User: How does this minibinder sit on its target, the addiction module toxin RelE from Desulfitobacteriaceae?

Target sequence: MRFYKGWNIIKIKYKNKKIQKQCTDYCLAKKDFGVQVAEKLFSLIEFINNACNLNDVAVIPTHHLHPLHGARNGEFSLDLGRRLGWRLIVIPLNDEGNKWDTNDISIIYKSTSVILVLEVSNHYE

Starting design: TYEALRRMLARAARAHREIHRELKAAYQSPRPNPRRIRRLERLLFDSGFLMFELRREIQKIENQ

Folding the sequences together gives this model.
């Protein structure tokens, strides 16, 4: 067991069937978002699947993982590419499958084992 | 072949993790090198997308 220290595999869940298909069916992603965004999306999904936790994602600014605020509190954004303007919006879930009660980013990033994917969006907020 | 695709996926996954580790170290350097960082970011994207492509081909074989 070369990786017995704990494979902290982040499970990815999807809010609805539409976003699930968009993030798992490459042909549909290309149709909905274009080739460049679809490639970045599927690469990002692989990156998250291979990260130990969200802190591994956040420690480099490549995807600019960050919390959203106000009406979107509990939601987080990841950039799909520096100049694409597209982003993946997710909700990190606690062990009970709910939004975290805390706003402590360190706790959320280290302890999240499940993220809920809400949307792929080109809207700025 | 199927077995060859699985070996390629395992290699791509190891490379992806090593690139991620190198990229973390590059950003933490007291004198970050922007050209190296851009190269590592490109490699991270390429290896991640390669992993996706390999998983898709393996799944096609597993599903017929």
């Amino acid at each position: 067991m070369r990786f017995y220290k704990g494979w902290n595999i982040i499970k990815i869940k999807y809010k609805n069937k539409k976003i699930q298909k968009q993030c798992t069916d490459y042909c549909l992603a290309k149709k909905d978002f274009g080739v460049q965004v679809a490639e970045k999306l599927f690469s990002l999904i692989e990156f998250i699947n291979n990260a130990c936790n969200l802190n591994d994602v956040a420690v480099i600014p490549t995807h600019h993982l960050h919390p959203l605020h106000g009406a979107r509190n509990g939601e987080f954004s990841l950039d799909l590419g520096r100049r694409l303007g597209w982003r993946l919006i997710v909700i990190p879930l606690n062990d009970e499958g709910n939004k975290w009660d805390t706003n402590d980013i360190s706790i959320i990033y280290k302890s999240t084992s499940v993220i809920l994917v809400l949307e792929v969006s080109n809207h700025y907020e | 072949t199927y077995e060859a695709l699985r070996r390629m996926l395992a290699r791509a996954a190891r490379a992806h993790r090593e690139i991620h580790r190198e990229l973390k170290a590059a950003y933490q350097s007291p004198r970050p090198n922007p050209r190296r960082i851009r190269r590592l970011e490109r490699l991270l994207f390429d290896s991640g997308f390669l992993m996706f492509e390999l998983r898709r081909e393996i799944q096609k074989i597993e599903n017929q």

Expert: The structures here, like every verdict on stronger, weaker or unchanged binding, come from computation rather than measurement. The binder presents two helices. On the first, H16, H20, L23, K24 and Y27 cover the target's F47 and its stretch from D56 to P61. On the second, L44, F45, F49, M51, F52 and R55 meet the target's Y26 and the helix running from E39 through F47. Binder E41 hydrogen-bonds to target T62 and forms a salt bridge with R82.

User: With that as the baseline, what does H20L do in the first round?

Expert: It is expected to hurt. Leucine keeps histidine's contacts with target F47 and D56 and adds I60, but cannot hydrogen-bond to the D56 backbone. Binder K24 also loses I60, and E41 loses T62. The added nonpolar contact apparently does not cover these costs.

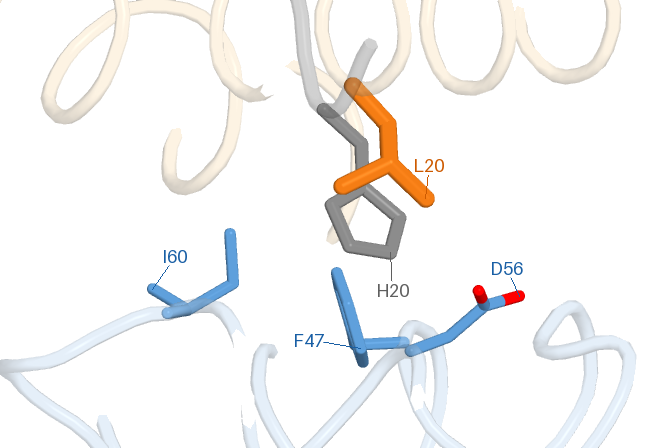
H20L beside target F47, D56 and I60, with the old side chain gray, the new one orange and target residues blue. Each close-up shows one of several predicted models, with close polar atoms joined by dashes; a bond that most other predictions lack is treated as absent in the text.

User: What about R56L, on the binder's second helix?

Expert: That is a predicted loss. Arginine only grazes target Y26, and leucine makes no lasting contact. This peripheral position may prefer a polar residue, though the contacts explain little.

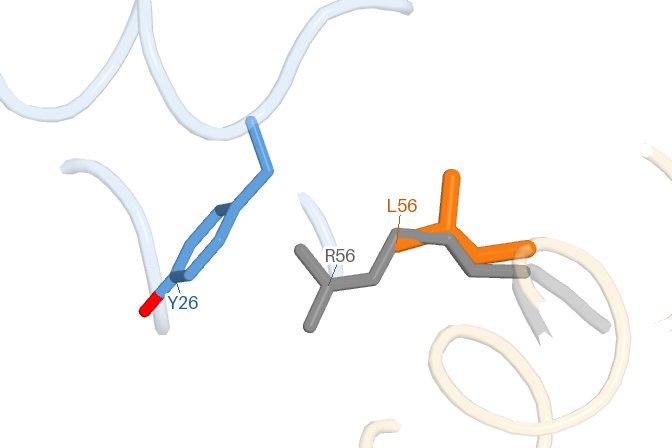
R56L with target Y26.

User: And F49V?

Expert: It is expected to hurt badly. Phenylalanine rests against target Y26 and E39, whereas with valine the binder cannot be placed reliably. Valine is shorter and less suited to a helix, so it probably leaves that surface uncovered.

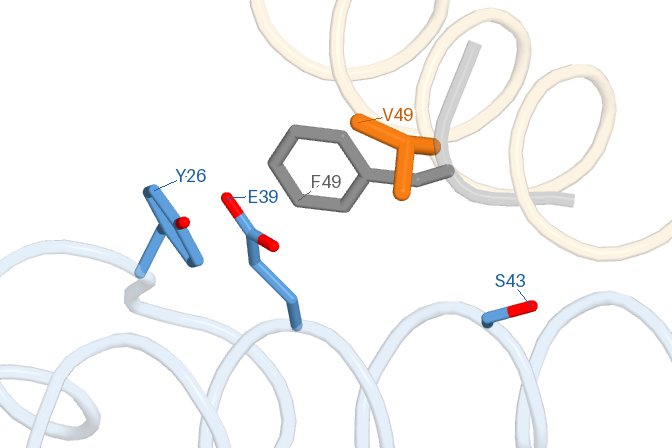
F49V with target Y26, E39 and S43.

User: How does Y27R fare?

Expert: A large loss is predicted. Tyrosine lies against target I60 and P61, and arginine leaves the binder's position uncertain. A flexible, charged chain is likely a poor substitute for a ring on this nonpolar patch.

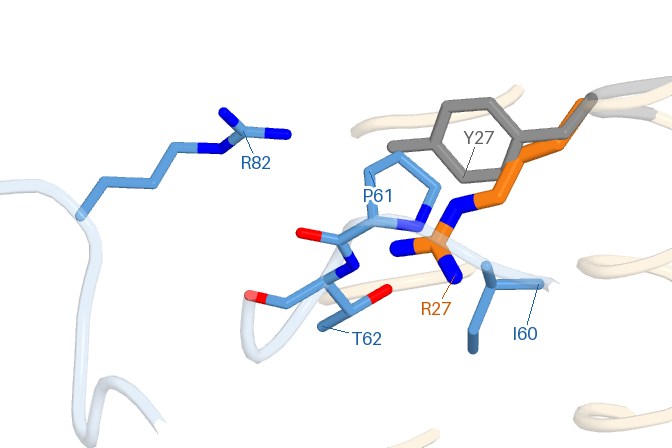
Y27R laid onto the earlier design's pose, with target I60, P61, T62 and R82.

User: What happens with L44I?

Expert: This replacement is expected to hurt considerably. Both isomers touch target F47, and the only contact to go is binder E41's packing against T62, which hardly explains so much. Isoleucine branches closer to the backbone and may fit the helix or interface less well.

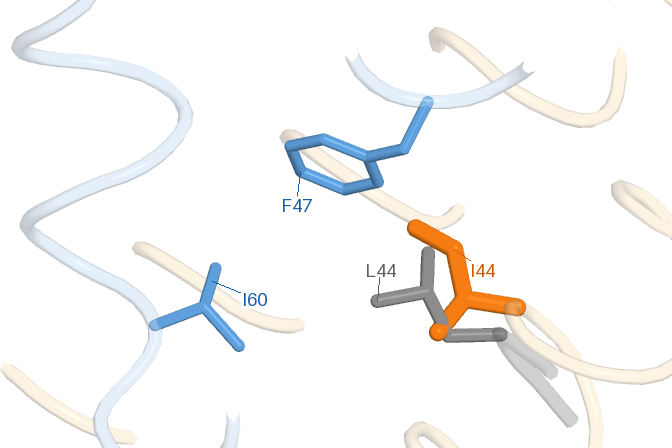
L44I with target F47 and I60.

User: What does H16Q do?

Expert: It brings a large predicted gain and becomes the baseline. Glutamine keeps histidine's contact with target F47 and adds a hydrogen bond to N50. Binder R17 and the A13 backbone now bond to N50 too, and H20 reaches I60. Meanwhile, binder K24 loses its salt bridge with D56, and both K24 and Y27 lose I60. The flexible amide seems to let the first helix settle against N50.

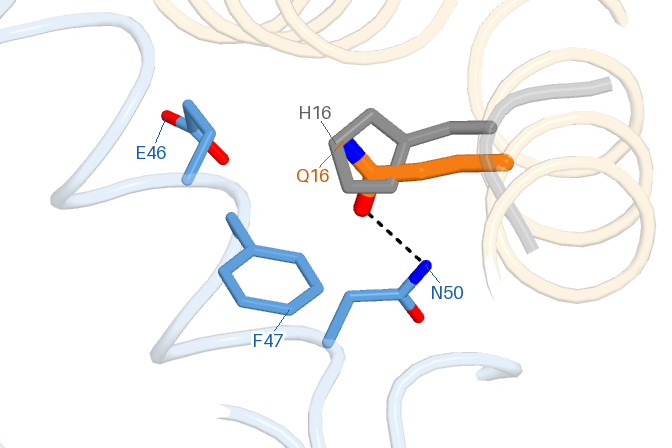
H16Q with target E46, F47 and N50.

User: What if H20L is made with Q16 in place?

Expert: Now it is expected to help, and the baseline carries both replacements forward. Leucine stays against target F47 and D56, giving up histidine's I60 contact and its bond to the D56 backbone. Binder K24 regains its D56 salt bridge and Y27 and L44 reach I60, although E41 loses its hydrogen bond to T62. Perhaps the new bonds to N50 make histidine's bond dispensable. The same replacement can go either way depending on its neighbors.

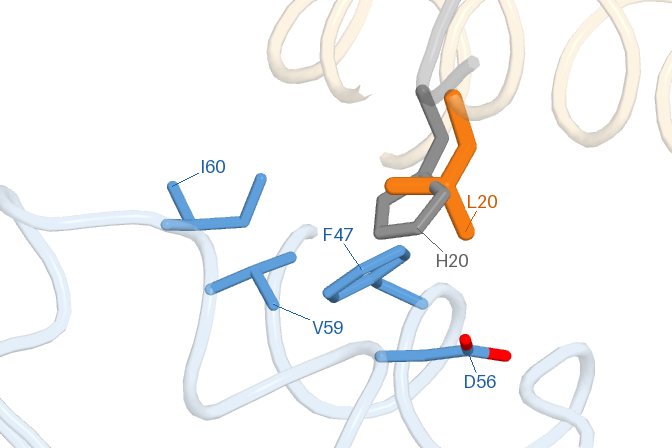
H20L with target F47, D56, V59 and I60.

User: What comes of A13G?

Expert: Predicted binding is about the same, so alanine stays. This position bonds to target N50 through its backbone, which glycine can do as well. Binder R17 adds a bond to the N50 backbone, without evident benefit.

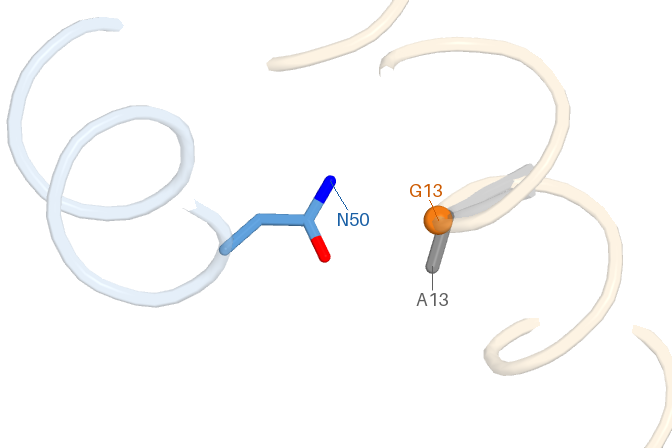
A13G with target N50.

User: And E41S?

Expert: The result is a predicted loss. In this baseline, glutamate only brushes target P61 and T62. Serine has no persistent contact, and binder Y27 loses I60, so glutamate may help indirectly by keeping this end of the interface seated.

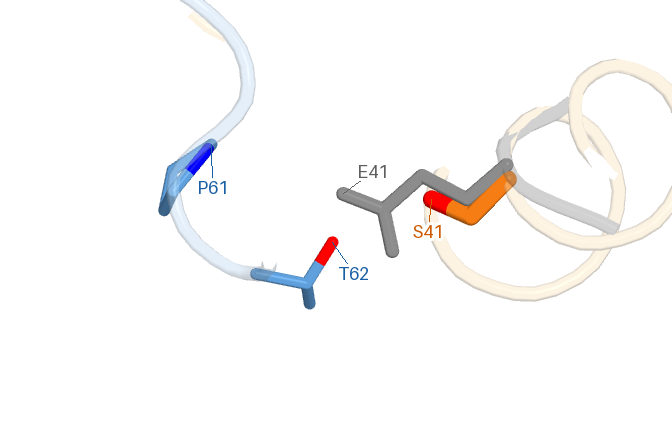
E41S with target P61 and T62.

User: How about F52Y?

Expert: It is expected to make little difference and is not kept. Either ring touches target Y26, F42 and E46, and binder F49 picks up F42. The hydroxyl seems to be tolerated without contributing.

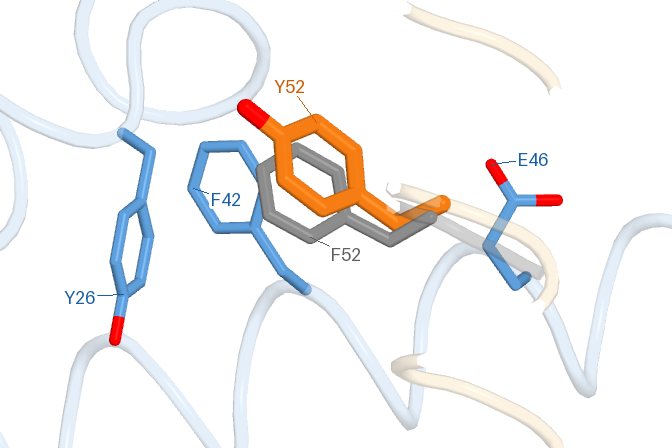
F52Y with target Y26, F42 and E46.

User: What does L20D do in the next round?

Expert: It is expected to hurt severely. Leucine sits against target F47 and D56, but aspartate yields no trustworthy model of the complex. A negative charge beside an aromatic ring and another aspartate is probably costly, a problem neither leucine nor histidine poses.

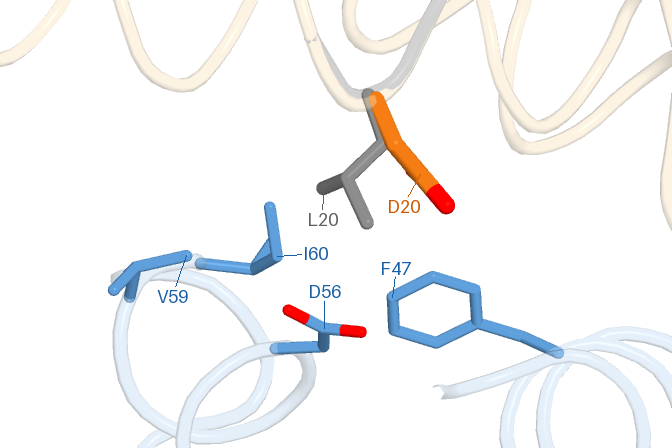
L20D laid onto the earlier design's pose, with target F47, D56, V59 and I60.

User: And F52W?

Expert: No real gain or loss is predicted, so phenylalanine remains. Tryptophan meets the same target residues, Y26, F42 and E46, and binder F49 again reaches F42. All three aromatics perform similarly, suggesting room for different rings but no reward for bulk.

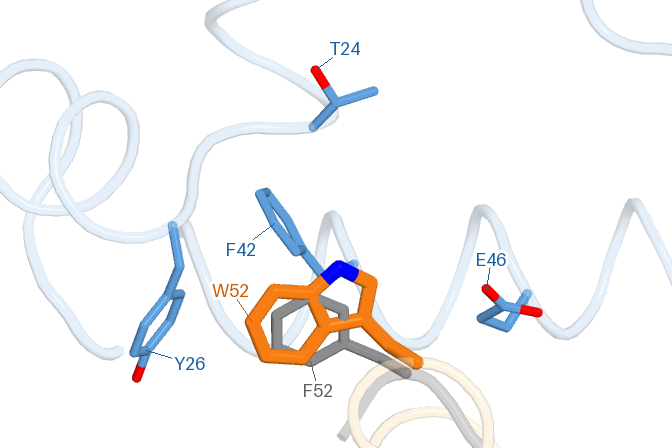
F52W with target T24, Y26, F42 and E46.

User: What about R55K?

Expert: The prediction is essentially unchanged, and the baseline keeps arginine. Lysine preserves both the packing and the salt bridge with target E46, so a long, positively charged chain appears sufficient.

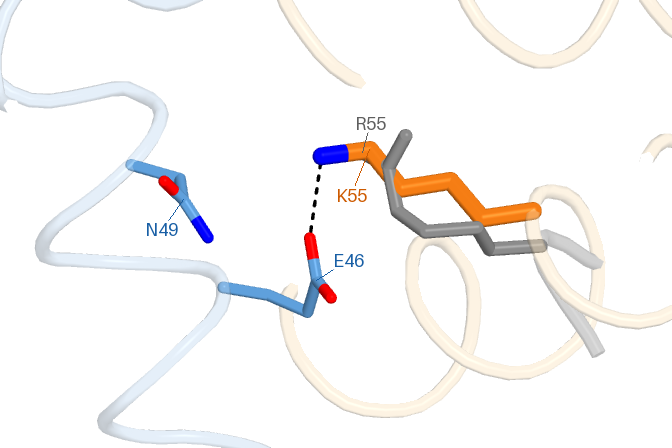
R55K with target E46 and N49.

User: How does R56H compare?

Expert: It is expected to be neutral and is not adopted. Histidine drops arginine's faint contact with target Y26, so that contact probably does not explain leucine's earlier predicted loss. A preference for polar residues fits both results, though the baselines differ.

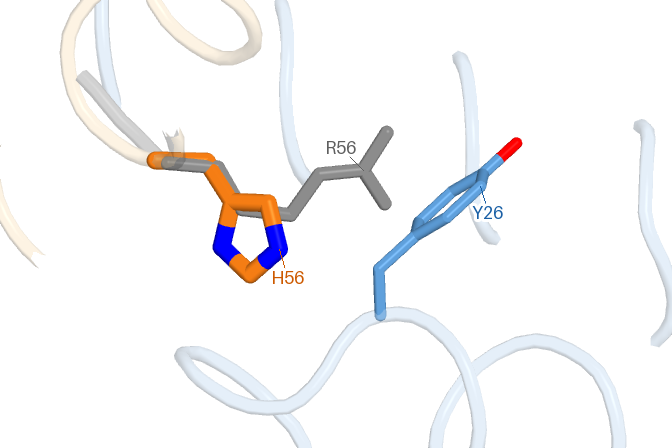
R56H with target Y26.

User: What happens with G48N?

Expert: A large predicted loss follows. Glycine makes only glancing contact with target F42, S43 and E46. Asparagine touches S43, E46 and F47 and hydrogen-bonds to the side chain and backbone of S43, but binder F45 loses its own backbone bond to S43. Despite the new contacts, the side chain probably obstructs the close approach of the two helices.

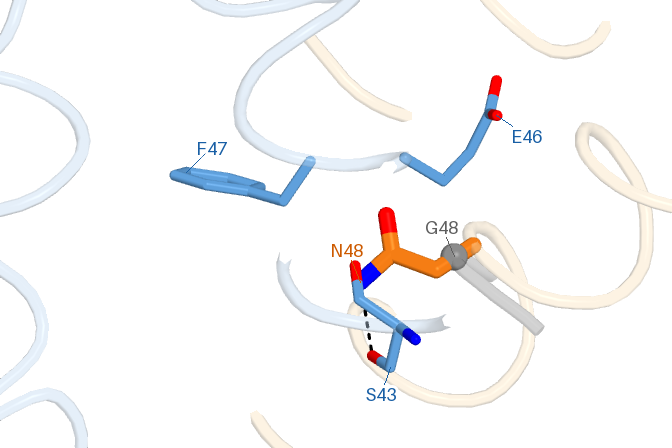
G48N with target S43, E46 and F47.

User: And E41R?

Expert: It is expected to hurt a great deal. Arginine lies against target T62, which glutamate only skims, and binder L20 gains I60. As with serine, however, binder Y27 loses I60. Charge reversal near target R82, glutamate's partner in the starting design, may explain the heavier cost.

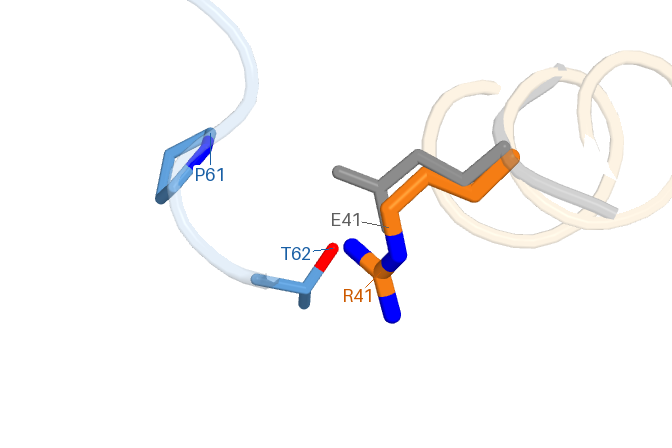
E41R with target P61 and T62.

User: Which design is best overall?

Expert: The one carrying H16Q and H20L, which has a confidently modelled interface and a large predicted gain over the start.

Final design: TYEALRRMLARAARAQREILRELKAAYQSPRPNPRRIRRLERLLFDSGFLMFELRREIQKIENQ

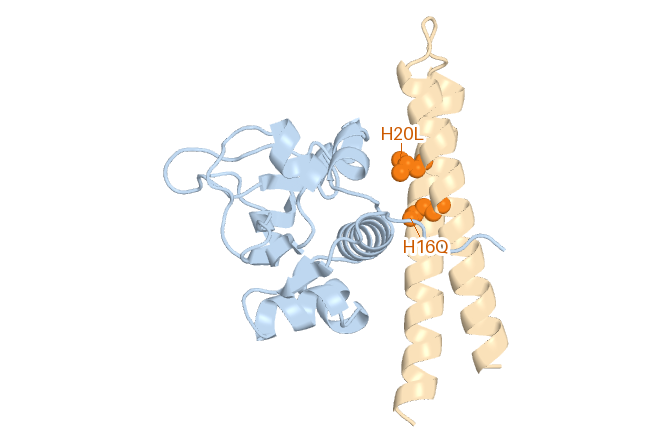
The whole final complex, with the target pale blue, the binder pale orange and side chains that differ from the start as orange spheres.

User: What does this target want from a binder?

Expert: The predictions favor nonpolar coverage of target F47, I60 and P61, flanked by polar contacts. On the binder's first helix, that means glutamine at 16, bonding to target N50 alongside R17 and the backbone at 13. With Q16 present, they favor leucine at 20, while tyrosine at 27 covers target I60 and P61.

On the second helix, they favor leucine at 44 against target F47 and I60, and glycine at 48, where the helices come close. Phenylalanine at 49 and any of the three tested aromatics at 52 cover target Y26, and arginine or lysine at 55 pairs with target E46. Glutamate at 41 and a polar residue at 56 are preferred despite little direct contact. Binder K24, F45 and M51 also line the interface, but are untested.

The predictions argue against aspartate at binder position 20, arginine at 27, serine or arginine at 41, isoleucine at 44, asparagine at 48, valine at 49 and leucine at 56. They also suggest avoiding extra contacts that come at the expense of a close fit.